Student: The target is bacterial pyrimidine/purine nucleoside phosphorylase: MSSFPIQFTGVTVTAKANVYFDGNVVSHIVAFPDGTRKTLGLIRPGSYHFGTSAAERMEIVAGSCRVTLDREIVTNEYAAGSHFDVPAHSGFTIEVKEGITEYICSYLS

The starting binder is: GVEEEEVEIEGYRIRIRVESQDLLGQAWYSATAYLKRNDDDDDDDIQILAMQGPPSREAVIRDIIATARYFLRNQ

Structure prediction before any mutation:
Amino acid sequence: MSSFPIQFTGVTVTAKANVYFDGNVVSHIVAFPDGTRKTLGLIRPGSYHFGTSAAERMEIVAGSCRVTLDREIVTNEYAAGSHFDVPAHSGFTIEVKEGITEYICSYLS
Amino acid sequence: GVEEEEVEIEGYRIRIRVESQDLLGQAWYSATAYLKRNDDDDDDDIQILAMQGPPSREAVIRDIIATARYFLRNQ
Repeated sequence: MSSFPIQFTGVTVTAKANVYFDGNVVSHIVAFPDGTRKTLGLIRPGSYHFGTSAAERMEIVAGSCRVTLDREIVTNEYAAGSHFDVPAHSGFTIEVKEGITEYICSYLS
Repeated sequence: GVEEEEVEIEGYRIRIRVESQDLLGQAWYSATAYLKRNDDDDDDDIQILAMQGPPSREAVIRDIIATARYFLRNQ
């Protein structure tokens, strides 16, 4: 079930963005008082490969994408209100066909 | 800070750029990997992979190399 709107309060946001793939993927790090970190990001149309060190949960806030996890052949589609998980020490390819996909990434233990 | 190194993975020259930040007293690392196209000009490099996450430079470097190796082997 999707939840709207998603808001974070009492957090620290790093003003300098993370910019990848010639500006087609941009994110900001959000730090919570309990020490956890998330990133909020935007993805323009294209296909991008990301790696993981910690396991990750990618929640799609707006738009849609197609995702293939490393070492898997199945491509799944995710729209706003859905999520996917990526194992630690792995990666995924995310494709945005049109528009802008917005996400929240959580870094899991 | 920013640090860079070059490694050979699957016969390709790969430039790895690691950026570290201190976020509320804890380190945060991100890394990008670029395929080298020109020996002397980084501007021709193609970004093939991005990664960010845990507070250890060693872990990020190890994982981006392993992920890049998998990606390049399965092209």

Where do they meet?

Tutor: Along the target's strands and neighboring loops. Binder Ala50 pairs its backbone with target His49 and Gly51, while the binder's sheet covers target Tyr20, Ile29 and Tyr107. The binder's helix reaches target Ser53, Arg71 and His89. Every structure and outcome here is a computed prediction, with no measured affinity behind it.

Student: How would mutating binder Gln47 to Lys, Ile48 to Pro and Phe71 to Leu change the interaction?

Tutor: It is predicted to weaken it greatly. Lys47 loses glutamine's contact with target Tyr20 and its hydrogen bond to the target's Phe21 backbone. Pro48 touches that phenylalanine, but lacks a backbone NH and may disturb the binder's strand. Leu71 still meets target His49.

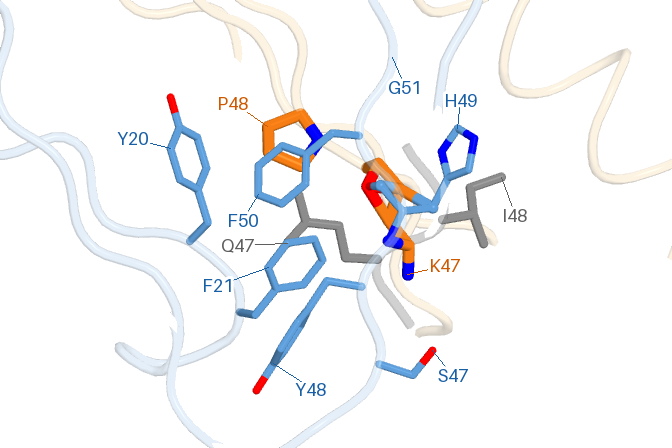
Gln47 to Lys and Ile48 to Pro near target Tyr20 and Phe21, with the old binder overlaid on the new pose, old side chains gray, new ones orange and target residues blue. Each close-up shows one of several predicted models, with close polar atoms joined by dashes; the text follows the consensus of the predictions, so the two can differ.

Student: Are Gln47 to Asn, Thr67 to Val and Tyr70 to Phe expected to enhance or reduce affinity?

Tutor: Expected to do neither, so the start remains the incumbent. Asn47 and Val67 lose hydrogen bonds to the target's Phe21 and Ser90 backbones but still touch those residues. Phe70 stays against target Asp70 and Arg71 without tyrosine's hydrogen bond. These bonds seem dispensable when packing remains.

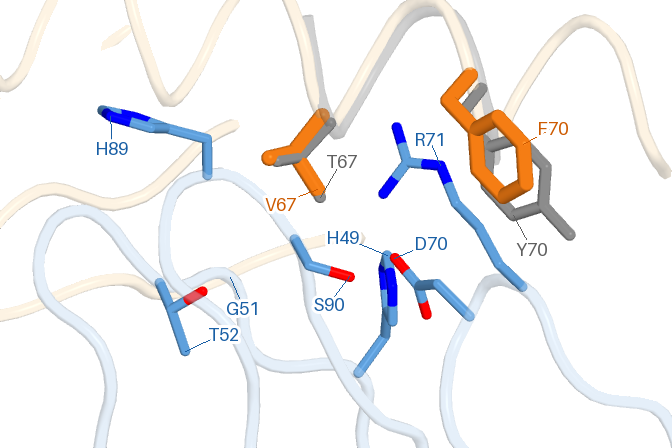
Thr67 to Val and Tyr70 to Phe, with target Asp70, Arg71 and Ser90.

Student: Do Met51 to Lys and Phe71 to Val make a weaker binder?

Tutor: Yes, far weaker in the prediction. Lys51 keeps methionine's contacts with target Gly51 and Thr52 and adds backbone hydrogen bonds, while Val71 still reaches target His49. Binder Leu49 and Thr67 lose contacts, though. Shrinking Phe71 may loosen the helix against the sheet.

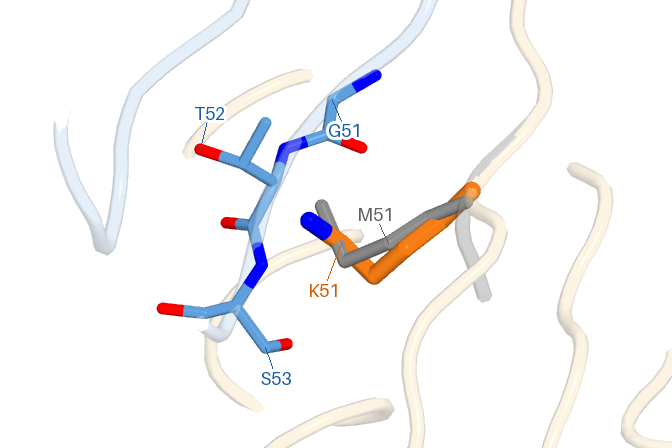
Met51 to Lys beside target Gly51, Thr52 and Ser53.

Student: Would Ser30 to Val, Gln52 to Glu and Ala59 to Glu give a stronger or weaker candidate?

Tutor: Stronger, the predictions suggest, and this becomes the incumbent. Val30 rests against target Tyr20, which serine only grazed. Glu52 keeps glutamine's hydrogen bonds to target Asn18 and Tyr107 and adds target Tyr20 and Ser27; a carboxylate suits such a cluster of donors. Glu59 stays peripheral. The credit cannot be divided.

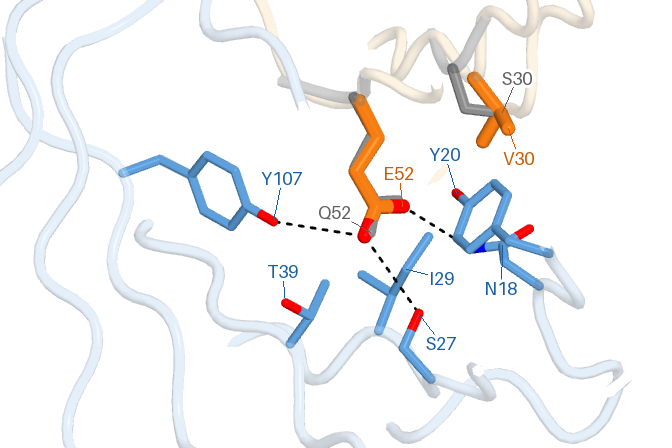
Gln52 to Glu and Ser30 to Val, with target Asn18, Tyr20, Ser27 and Tyr107.

Student: Is a design with Gln47 to Tyr, Glu52 to Arg and Glu59 to Ala worth synthesizing for tighter binding?

Tutor: No, it is predicted to bind worse. Arg52 forms a salt bridge with target Glu56 but gives up the bonds to target Asn18, Tyr20 and Ser27. Tyr47 extends to target Asp22, and Ala59 remains marginal. The new contacts apparently cannot replace the polar network.

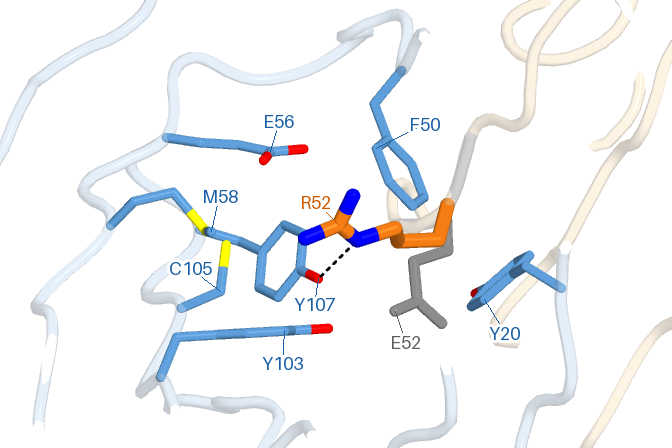
Glu52 to Arg among target Tyr20, Glu56 and Tyr107.

Student: What would Leu24 to Ile and Thr67 to Ser do to the interaction?

Tutor: Likely nothing, by the prediction, so the incumbent stays. Ile24 covers target Thr12 and Ala31 as leucine does. Ser67 loses the bond to the target's Ser90 backbone, which again looks optional.

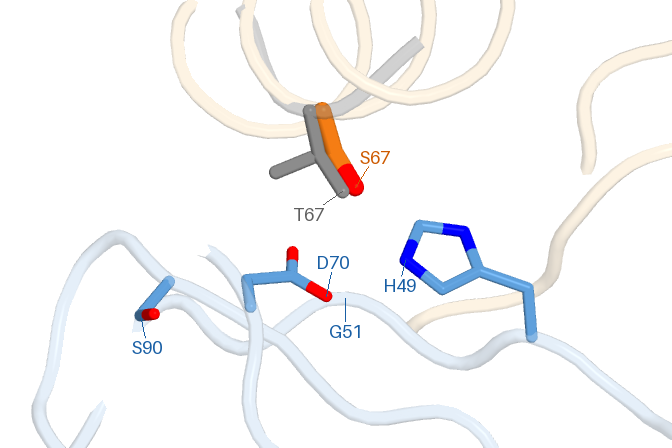
Thr67 to Ser near target His49, Gly51 and Ser90.

Student: Should Val30 to Ser, Ile48 to Ala and Glu52 to Asn enhance or reduce affinity?

Tutor: They are expected to reduce it. Ser30 lets go of target Tyr20, and the shorter, neutral Asn52 loses glutamate's network, only brushing target Tyr107. Position 48 has little target contact either way, so those losses are the likelier cause.

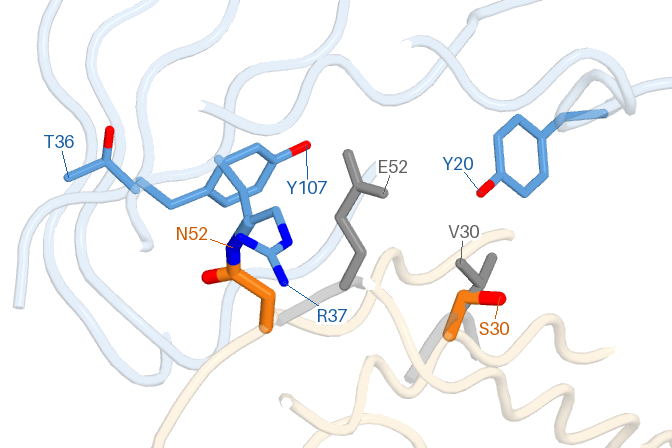
Glu52 to Asn and Val30 to Ser near target Tyr20 and Tyr107, with the old binder overlaid on the new pose.

Student: I wonder whether Leu24 to Arg, Glu52 to Pro and Tyr70 to His weaken binding.

Tutor: Yes, a weaker binder is predicted. Pro52 cannot make glutamate's side-chain hydrogen bonds and fits a strand poorly. Arg24 bonds to target Thr12 but leaves target Ala31, while His70 bonds to the target's Asp70 backbone and leaves target Arg71. Any of these could contribute.

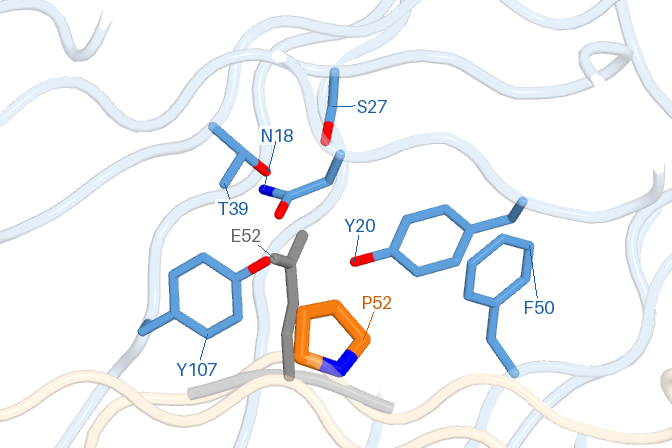
Glu52 to Pro, with target Asn18, Tyr20, Ser27 and Tyr107.

Student: Is a candidate with Ile48 to Glu, Glu52 to Trp and Tyr70 to Trp stronger or weaker?

Tutor: Much weaker, as modelled. Trp52 lies against target Ile29 and Tyr107 without the hydrogen bonds, suggesting bulk is a poor substitute. Trp70 trades target Arg71 for His49. Glu48 gains a bond to the target's Phe21 backbone, but puts charge where isoleucine may support the fold.

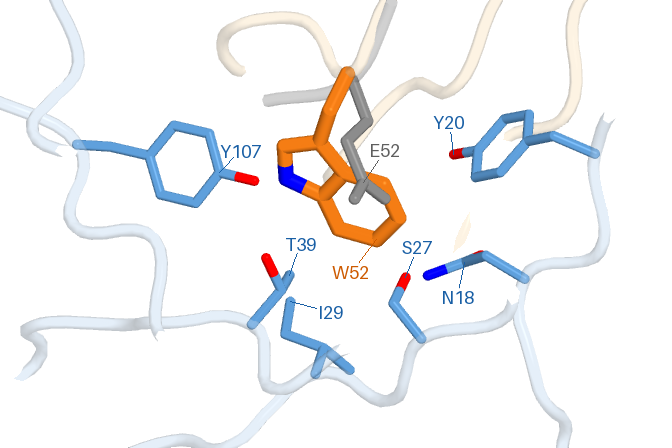
Glu52 to Trp among target Tyr20, Ile29 and Tyr107.

Student: Would Leu24 to Met, Glu52 to Ile and Asp63 to Gly be worth making?

Tutor: No, predicted binding is far worse. Met24 preserves leucine's contacts, but Ile52 offers only nonpolar contact with target Tyr107. Gly63 loses aspartate's hydrogen bonds to target Ser53 and His89 and may destabilize the helix. Separate polar anchors go at once.

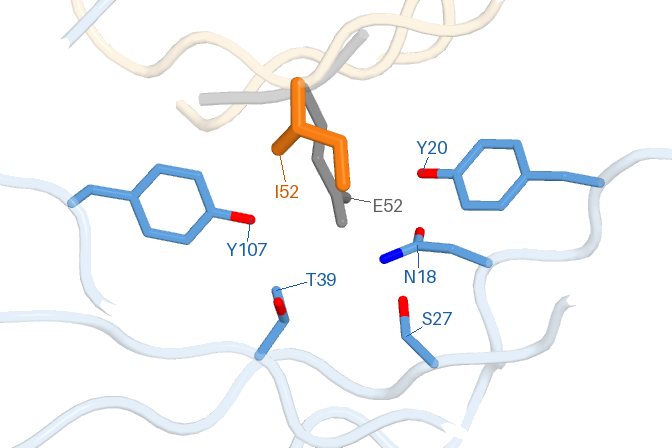
Glu52 to Ile, with target Asn18, Tyr20, Ser27 and Tyr107.

Student: How would Leu49 to Ala and Asp63 to Glu affect the interaction?

Tutor: They are predicted to leave it about the same, and the incumbent stands. Ala49 gives up leucine's packing with target His49 and Phe50. Glu63 keeps the bond to target His89, while binder Glu59 takes over bonding to target Ser53, perhaps compensating.

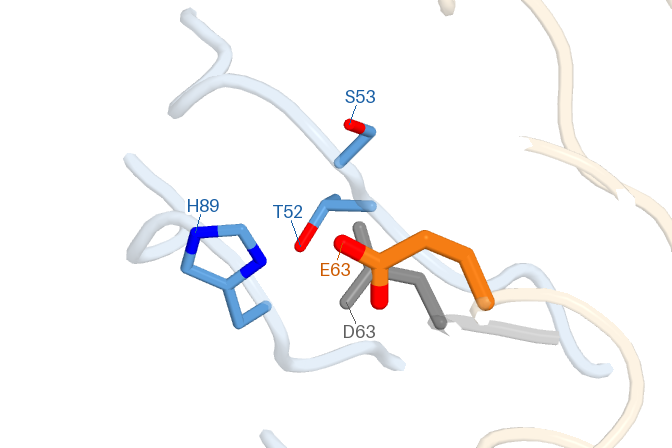
Asp63 to Glu beside target Ser53 and His89.

Student: Are Leu23 to Val and Glu52 to Asp expected to enhance or reduce affinity?

Tutor: Expected to enhance it, making this the incumbent. Val23 keeps target Ile29 and Arg37 but releases Ala31. Nearby, binder Gln26 gains a backbone bond to target Arg37, and binder Trp28 reaches target Thr39, so the smaller residue may let this edge settle. Asp52 retains only target Tyr107 from the network and sits near the like-charged target Glu56, so its contacts don't explain the gain.

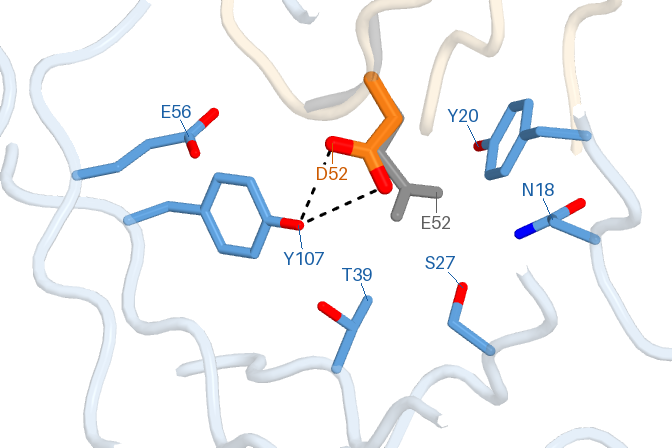
Glu52 to Asp, with target Tyr20, Glu56 and Tyr107.

Student: Do Trp28 to Phe, Met51 to Arg and Phe71 to Pro make it weaker?

Tutor: Yes, weaker in the prediction. Phe28 keeps tryptophan's partners, and Arg51 exchanges contact with target Thr52 for a bond to target Ser53. Pro71 still touches target His49, but proline tends to break helices, and neighboring binder Tyr70 loses its bond to the target's Arg71 backbone.

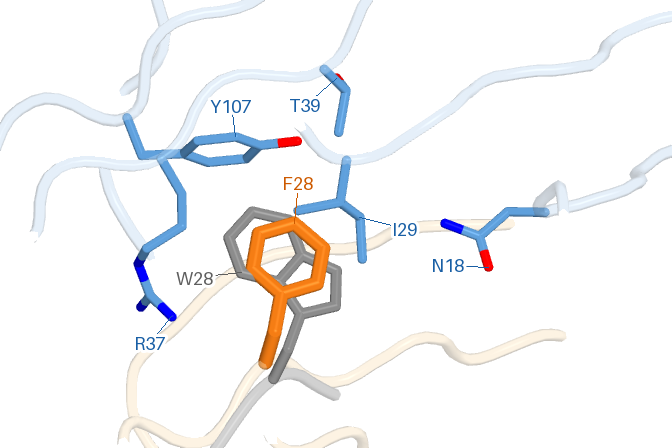
Trp28 to Phe against target Ile29, Arg37, Thr39 and Tyr107.

Student: Would Asp52 to Glu with Ile61 to Arg be a stronger or weaker candidate?

Tutor: Neither; it is modelled as equivalent, so Asp52 stays. Glu52 regains target Asn18, Tyr20 and Ser27 but loses Tyr107. Position 61 doesn't engage the target with either side chain. Both acids seem acceptable, hinting that Val23 matters in the earlier gain, though nothing isolates it.

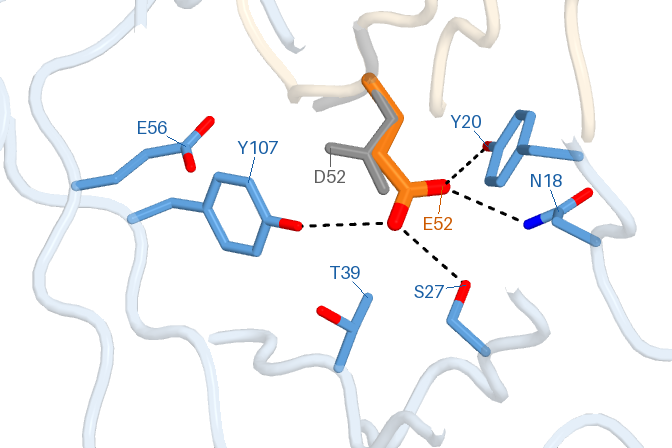
Asp52 to Glu among target Asn18, Tyr20, Ser27 and Glu56.

Student: For tighter binding, is a design with Gln21 to Asn, Trp28 to Phe and Leu49 to Val worth synthesizing?

Tutor: Probably not; predicted binding looks unchanged. Asn21 swaps a bond to target Asn18 for contact with target Ile29, and Val49 keeps target His49 but loses Phe50. Phe28 again matches tryptophan's contacts, which points to Arg51 or Pro71 in the earlier decline.

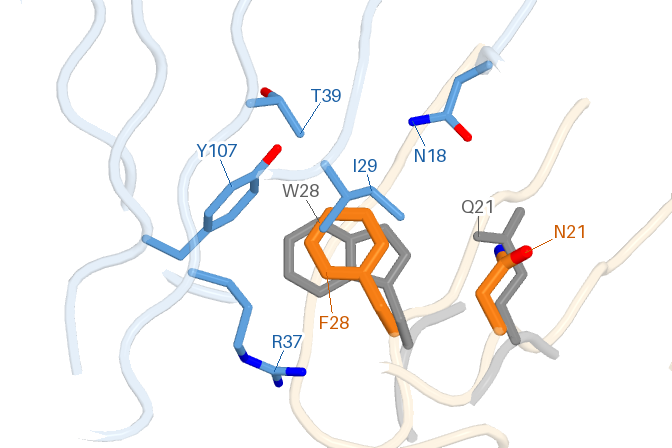
Trp28 to Phe and Gln21 to Asn, with target Asn18, Ile29 and Arg37.

Student: How would Gln21 to Phe, Leu49 to Phe and Asp63 to Asn change the interaction?

Tutor: They are predicted to weaken it sharply. Phe21 loses the bond to target Asn18, and Phe49 loses target Phe50, yet the previous design tolerates both losses. Asn63 still bonds to target Ser53 and His89. The contacts explain little; crowding by the rings or the missing charge may be responsible.

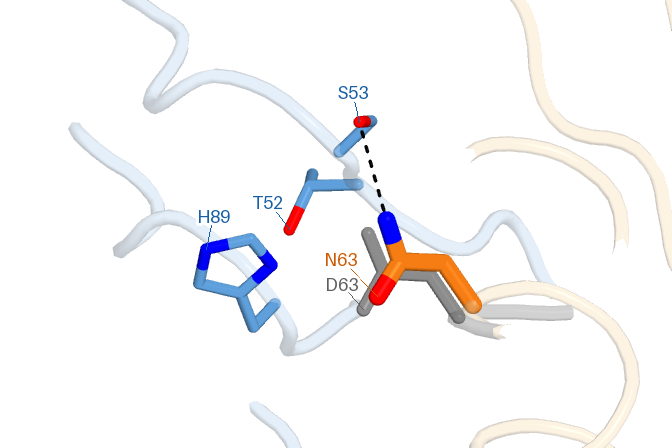
Asp63 to Asn beside target Ser53 and His89.

Student: Which design comes out best?

Tutor: The incumbent, which carries Leu23 to Val, Ser30 to Val, Gln52 to Asp and Ala59 to Glu. It has a confidently modelled interface and is predicted to bind better than the start: GVEEEEVEIEGYRIRIRVESQDVLGQAWYVATAYLKRNDDDDDDDIQILAMDGPPSREEVIRDIIATARYFLRNQ

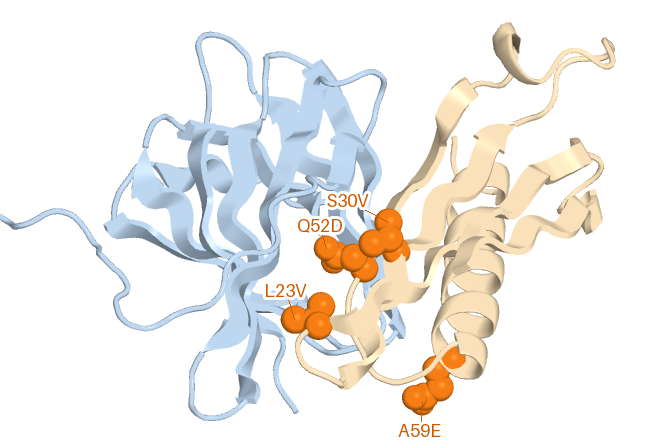
The whole final complex, target pale blue and binder pale orange, with side chains that differ from the start as orange spheres.

Student: So what does this target want from a binder?

Tutor: The predictions favor backbone pairing at binder Ala50, flanked by nonpolar contacts: valine at 23 by target Ile29 and Arg37, an aromatic at 28 over the same patch, and valine at 30 against target Tyr20. They favor Asp or Glu at 52, near target Tyr20 and Tyr107, and at 63, facing target Ser53 and His89. Keep Tyr or Phe at 70, along with Met51 and Phe71. Positions 24 and 67 accept conservative changes, and 49 accepts smaller residues.

Since the mutations come in groups, the cautions are inferences: avoid basic or nonpolar residues at 52, losing the acid at 63, lysine or arginine at 51, shrinking Phe71, and proline in the contacting strand or helix.